The target is the C-glycoside deglycosidase beta subunit domain-containing protein from Archaea.

Target sequence, possibly a single domain of the protein: MVKVPSFLLKKLYVKGSLKNTEDGFSFQIKNVLADATINEPMKVFVDGKEIDPANITLTVDSETIAVADVSSAKPFPFKVKMQITISVKGEPLSPGPHKIKIITSTKEYGVVTFEVSDKI

Starting nanobody, numbered sequentially rather than by an antibody scheme: EVQLVESGGGVVQPGGSLRLSCAASGFILSKYLSYWYRQAAGIERELIASILLAGNTDYVDSVKGRFTISRDNSENTMYLQMNSLRAEDTGLYYCAAGRLGRGGEQEIYWGQGTLVTVSS

Every structure and binding outcome here is computed, and none has been checked by experiment.

The first variant carries D58H in the binder's CDR2. Asp58 lies against the target's Lys11 and forms a salt bridge with it. Predicted affinity decreases, and the starting design remains the parent. The variant has no reliable modelled pose, so its contacts are unknown. Histidine is mostly uncharged near neutral pH, which makes the loss of the charge pair a plausible cause.

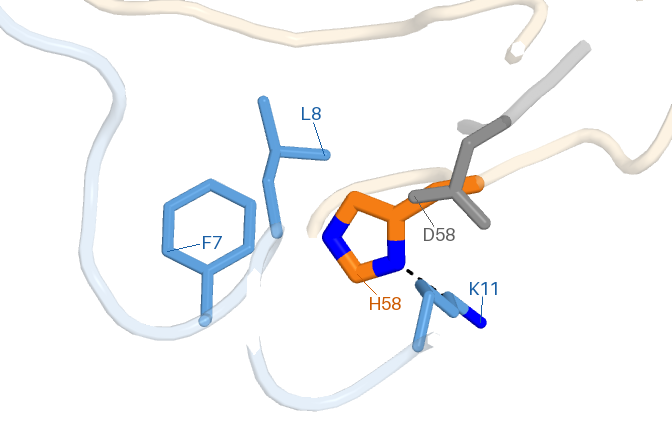
D58H near the target's Phe7, Leu8 and Lys11, with the old side chain in gray, the new one in orange and target residues in blue. Here and below, any dashes link polar atoms that lie close in one sampled model; some don't hold up in repeat predictions, and the text doesn't count them.

N56M+Q106V alters two loops. Asn56 in CDR2 only grazes the target's Val32, while Gln106 in CDR3 rests on the target's Val2 and Val4 and shares a backbone hydrogen bond with Val2. The pair ranks lower than the parent. Its placement on the target is uncertain, and this comparison cannot say which substitution is responsible.

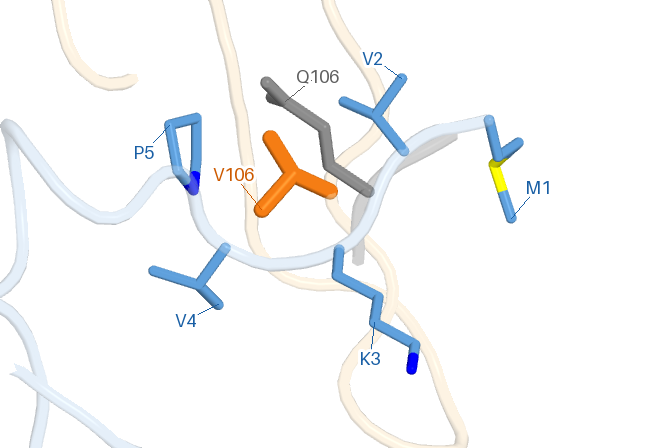
The Q106V half of the pair, beside target residues Met1 through Pro5.

A54I enlarges a CDR2 side chain whose single methyl group touches the target's Val32. The substitution is predicted to impair binding. No dependable pose emerges, but one reading is that a bulky, beta-branched isoleucine does not fit where alanine does. A hydrophobic neighbor does not guarantee room for a larger hydrophobic group.

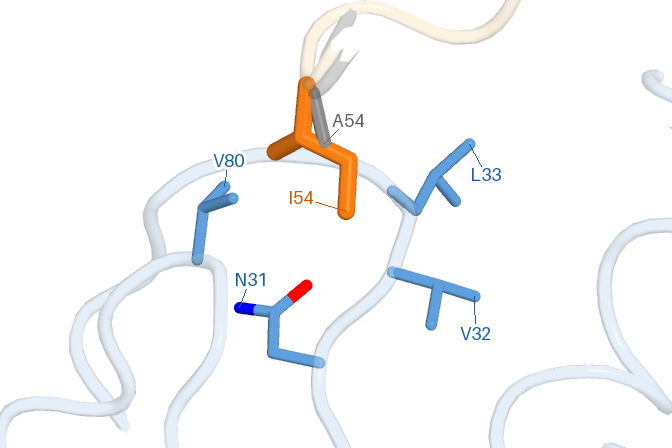
A54I laid onto the parent's pose, with the target's Asn31, Val32, Leu33 and Val80.

In CDR3, E105R reverses the charge of a residue that lies against the target's Met1 and Lys3. This variant comes out behind in the prediction, and Glu105 stays. Its contacts cannot be assigned with confidence. A long, positive arginine may be awkward to accommodate here, particularly next to the like charge of Lys3.

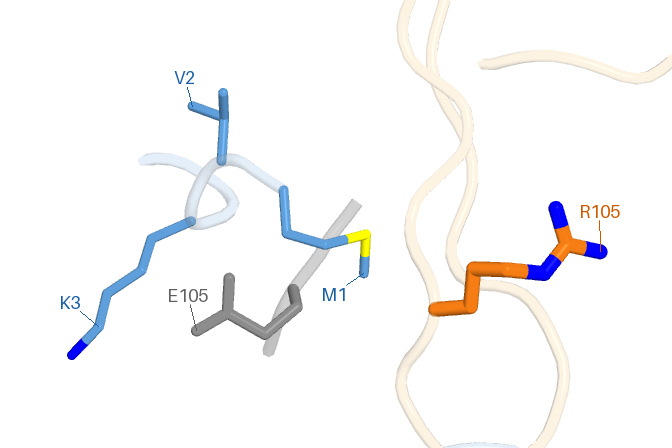
E105R superimposed on the parent's pose, next to the target's Met1, Val2 and Lys3.

D58H+G104N combines the earlier CDR2 substitution with one in CDR3. Asp58 holds the salt bridge to the target's Lys11, and Gly104 makes a backbone-to-backbone hydrogen bond with the target's Val4. Predicted affinity increases greatly, and this variant becomes the parent.

His58 now sits against the target's Phe7 and Lys11. Asn104 keeps the bond to Val4, reaches the target's Leu9 and Val112, and hydrogen-bonds to the backbone of its Thr113. The binder's Arg102 also gains a bond to the backbone of the target's Glu108. Since D58H alone ranks lower, the gain points to G104N, at least in the presence of His58. Asparagine probably helps by tying the loop to a stretch of the target that glycine cannot reach.

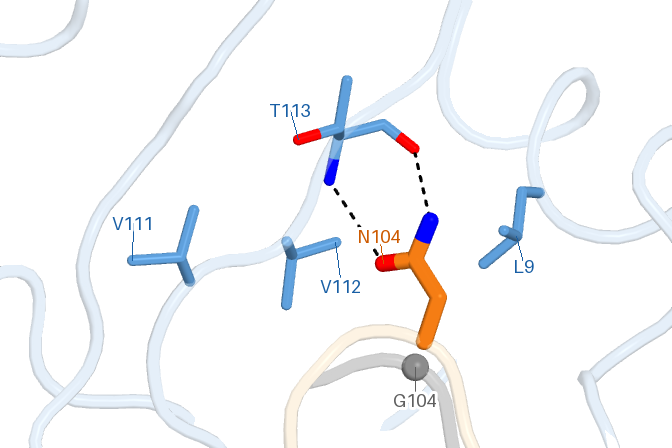
G104N among the target's Leu9, Val111, Val112 and Thr113.

N56F+N104H replaces two asparagines with rings. In the new parent, Asn56 contacts the target's Val32, and Asn104 engages the target's Val4, Leu9, Val112 and Thr113. The combination is computed to be strongly unfavorable and yields no trustworthy pose. Histidine may fail to reproduce the amide's hydrogen bond, or phenylalanine may crowd Val32, but the two effects cannot be separated.

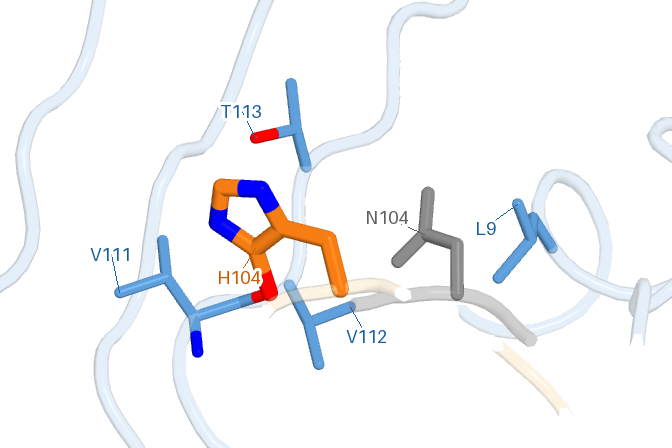
The N104H substitution, with the target's Leu9, Val111, Val112 and Thr113.

E105F puts an aromatic ring in place of the glutamate, which in this parent leans on the target's Met1. The variant ranks far lower. Where it would sit is unclear. Arginine and phenylalanine differ in charge but are both large, so bulk is a reasonable shared explanation for their results.

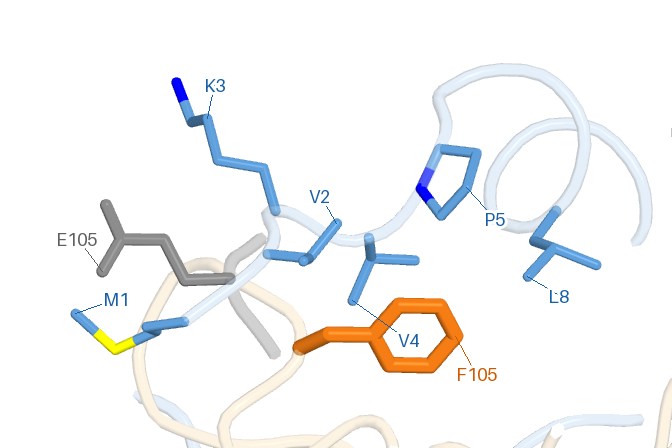
E105F alongside target residues Met1 through Pro5 and Leu8.

Y35V shortens a CDR1 residue whose ring lies on Leu8, in a helix of the target. Predicted affinity decreases sharply, and the tyrosine is retained. There is no reliable structure to inspect, though valine is probably too short to cover Leu8. Removing the ring could also disturb the nanobody's own packing.

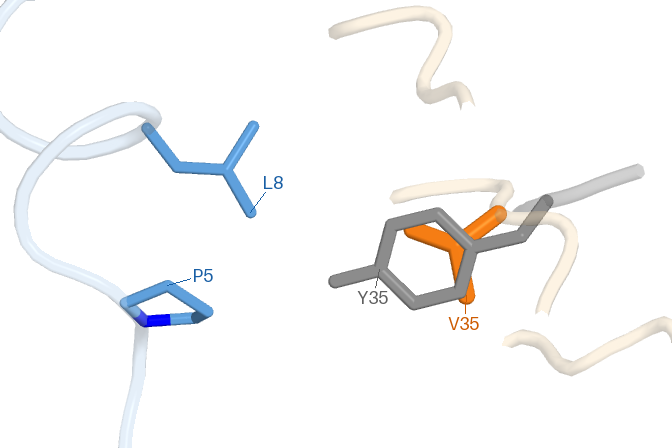
Y35V near the target's Pro5 and Leu8.

E105S exchanges the glutamate that touches the target's Met1 for a small, neutral, polar residue. It is predicted to improve binding and is carried forward with D58H+G104N. Ser105 only brushes target residues Met1 through Val4, while the binder's Leu33, in CDR1, gains a contact with the target's Val4. Serine adds little contact of its own, so it may help by leaving room for the surrounding residues to settle. That would also fit the results with arginine and phenylalanine.

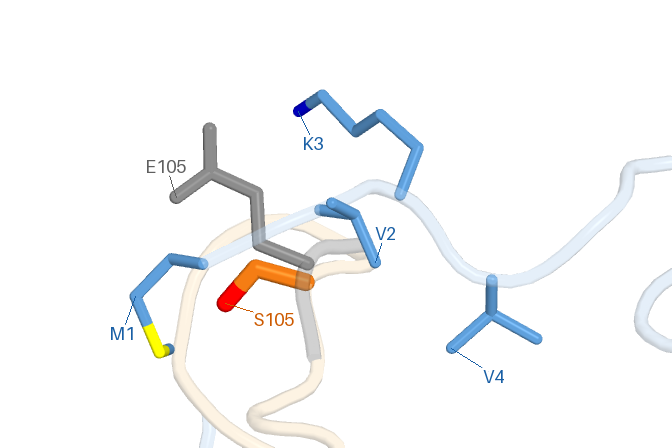
E105S beside the target's Met1, Val2, Lys3 and Val4.

R102H+N104L changes two CDR3 residues that bond to the target's backbone. Arg102 bonds to Lys107 and lies along Tyr109, while Asn104 bonds to Val4 and Thr113 and touches Leu9 and Val112. The variant comes out far behind in the prediction, with no well-defined binding mode. Leucine is close to asparagine in size but has no polar side-chain atoms, and histidine lacks arginine's reach. Either loss, or both, could account for the result.

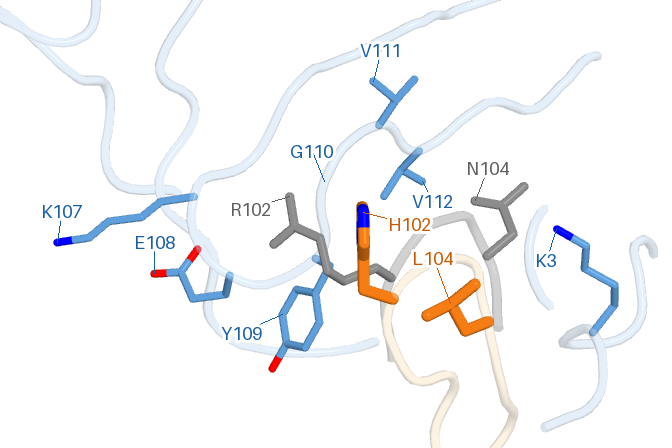
R102H+N104L laid onto the parent's pose, with the target's Lys3 and Lys107 through Val112.

H58Y offers a larger ring where histidine meets the target's Phe7 and Lys11. Predicted affinity is essentially unchanged, so the parent keeps His58. Tyr58 still touches Lys11 but trades Phe7 for the target's Leu8, and the binder's Leu33 loses its contact with the target's Val4. This face of the helix seems to accept either ring, with gains and losses roughly cancelling.

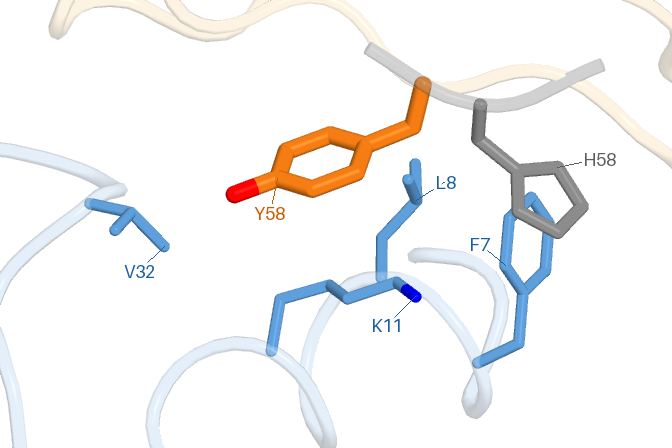
H58Y with the target's Phe7, Leu8, Lys11 and Val32.

L53P introduces proline into CDR2. Leu53 rests against the target's Leu33 and Ala34 and makes a backbone-to-backbone hydrogen bond with its Val32. The substitution is computed to be strongly favorable, and the variant takes over as parent.

Of those interactions, Pro53 keeps only the contact with the target's Leu33. The gains appear around it: the binder's Leu33 and Leu52 both now reach that same target leucine, and the backbone of the binder's Thr57 forms a hydrogen bond with the target's Lys11. Proline restricts backbone rotation, so it may hold CDR2 in a shape that presents its neighbors better. Looking at the substituted residue alone would miss these gains.

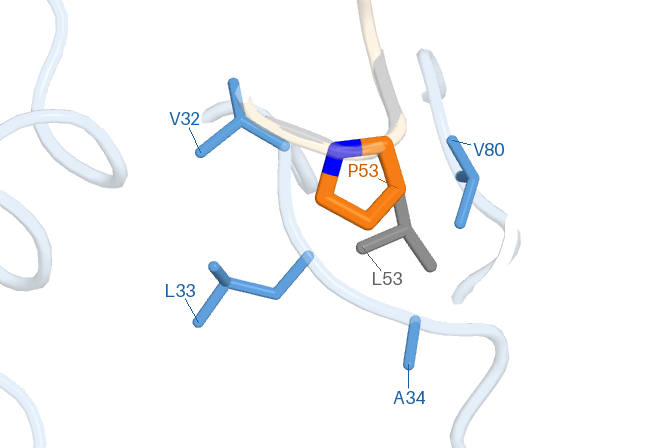
L53P next to the target's Val32, Leu33, Ala34 and Val80.

Q106Y places a ring where glutamine lies across the target's Val2 and Val4 and pairs with the backbone of Val2. It is predicted to impair binding severely. The variant cannot be positioned with any certainty. A slender, flexible glutamine may fit against both valines while allowing the backbones to meet, which a broad tyrosine might prevent.

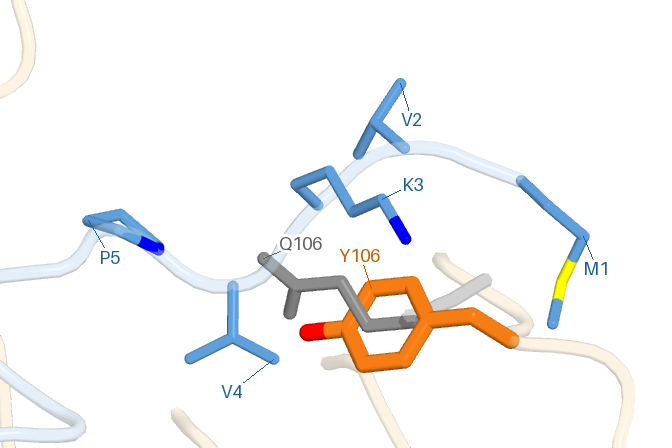
Q106Y overlaid on the parent's pose, with target residues Met1 through Pro5.

R102Q shortens and neutralizes the side chain that runs along the target's Tyr109 and bonds to the backbone of its Lys107. This variant ranks far below the parent, and its contacts are unresolved. Glutamine can donate hydrogen bonds, so polarity alone appears insufficient. Arginine's length and its flat, charged tip probably suit the combination of a backbone carbonyl and a nearby aromatic ring.

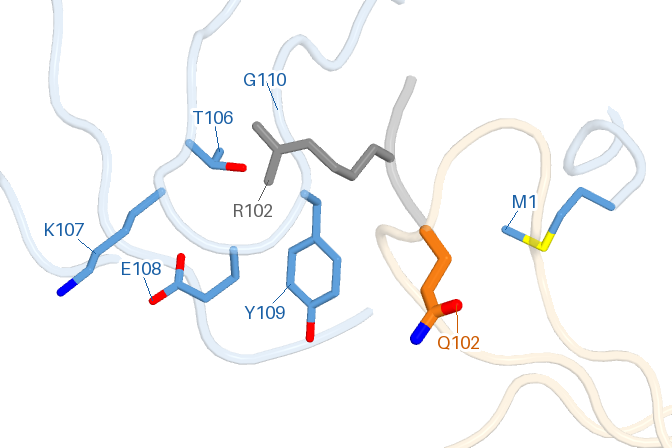
R102Q placed on the parent's pose, with the target's Met1 and Thr106 through Gly110.

L52V+H58I brings two beta-branched residues into CDR2. Leu52 touches the target's Leu8, Lys11, Val32 and Leu33, and His58 touches its Phe7 and Lys11. Predicted affinity decreases by a large margin.

Val52 reaches only the target's Leu33, whereas Ile58 contacts Phe7, Leu8 and Lys11. Elsewhere, the binder's Leu33 parts from the target's Leu33, its Ser50 leaves Leu8, and its Thr57 loses the bond to Lys11. The pattern suggests that valine is too short to span the target's helix and neighboring loop, although a contribution from H58I cannot be excluded.

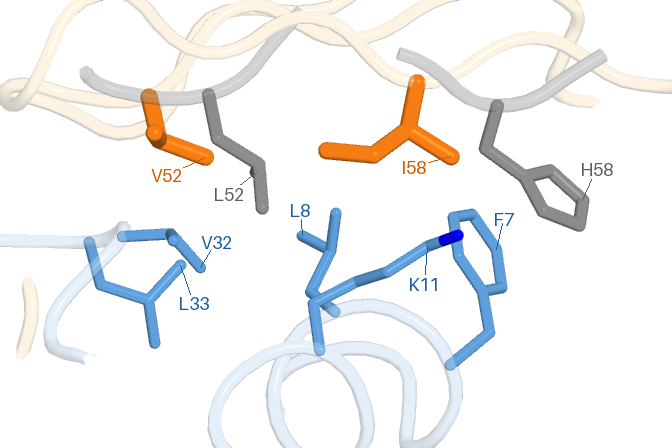
L52V+H58I facing the target's Phe7, Leu8, Lys11, Val32 and Leu33.

Q106V now appears alone, replacing the glutamine that covers the target's Val2 and Val4 and bonds to the backbone of Val2. The change is computed to be highly unfavorable, and no credible pose results. Valine may be too short, or too crowded near its backbone, to lie as glutamine does. Together with Q106Y, this suggests that shape matters more here than added hydrophobicity.

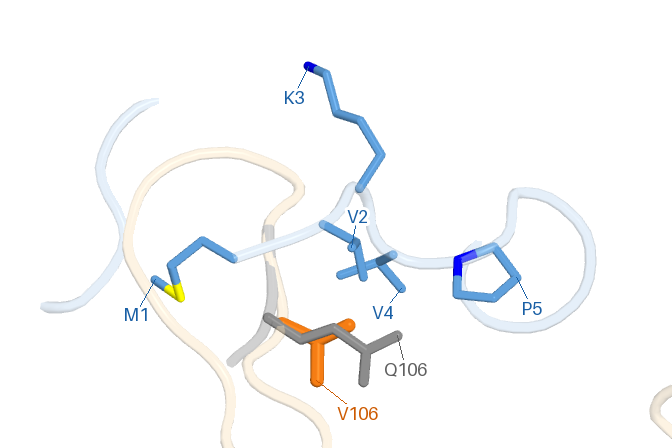
Q106V as a single substitution, beside target residues Met1 through Pro5.

L100S puts a small polar residue in CDR3, where leucine contacts both Leu33 and Tyr109 of the target. The variant comes out far behind in the prediction, and the parent stands. Its binding geometry is uncertain, but serine probably leaves uncovered a nonpolar patch that leucine buries between two target loops.

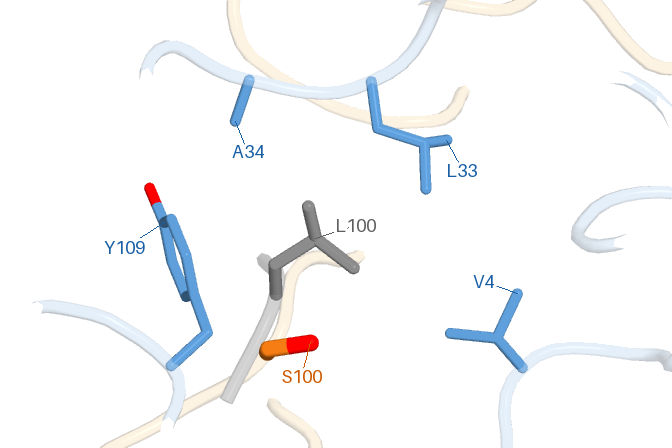
L100S laid onto the parent's pose, with the target's Val4, Leu33, Ala34 and Tyr109.

The best design overall carries L53P+D58H+G104N+E105S. It ranks far higher than the starting nanobody, and its interface is predicted with confidence.

Its sequence is: EVQLVESGGGVVQPGGSLRLSCAASGFILSKYLSYWYRQAAGIERELIASILPAGNTHYVDSVKGRFTISRDNSENTMYLQMNSLRAEDTGLYYCAAGRLGRGNSQEIYWGQGTLVTVSS

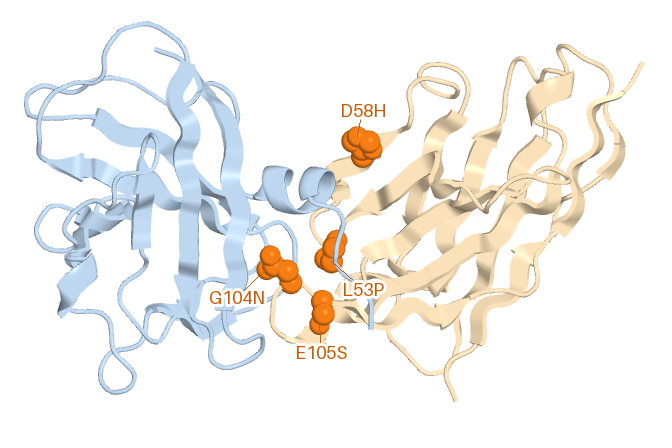
The whole final complex, with the target in pale blue, the binder in pale orange and the side chains of L53P+D58H+G104N+E105S as orange spheres.

The predictions favor a binder whose CDR3 hydrogen-bonds to the target's backbone while covering the nonpolar side chains nearby. That means a compact amide, asparagine, at position 104 to reach the target's Thr113, and a long, charged arginine at 102 for its Lys107 and Tyr109. A flexible glutamine at 106 suits the target's Val2 and Val4, and a hydrophobic leucine at 100 joins its Leu33 and Tyr109. Position 105 does best with a small serine that makes little contact.

Against the target's helix around Leu8 and its loop at Val32 and Leu33, the predictions favor closely fitted, largely nonpolar packing: an aromatic Tyr35, a full-length Leu52, a rigid Pro53 and a small Ala54. With Asn104 present, histidine and tyrosine serve about equally at binder position 58, and a high-ranking design does not require the original salt bridge.

The changes to avoid, by these predictions, are added bulk at binder positions 54 and 105, shorter side chains at 35, 100 and 102, and valine or tyrosine at 106. Replacing Leu52, Asn56 or Asn104 also looks risky, though that evidence comes only from paired substitutions.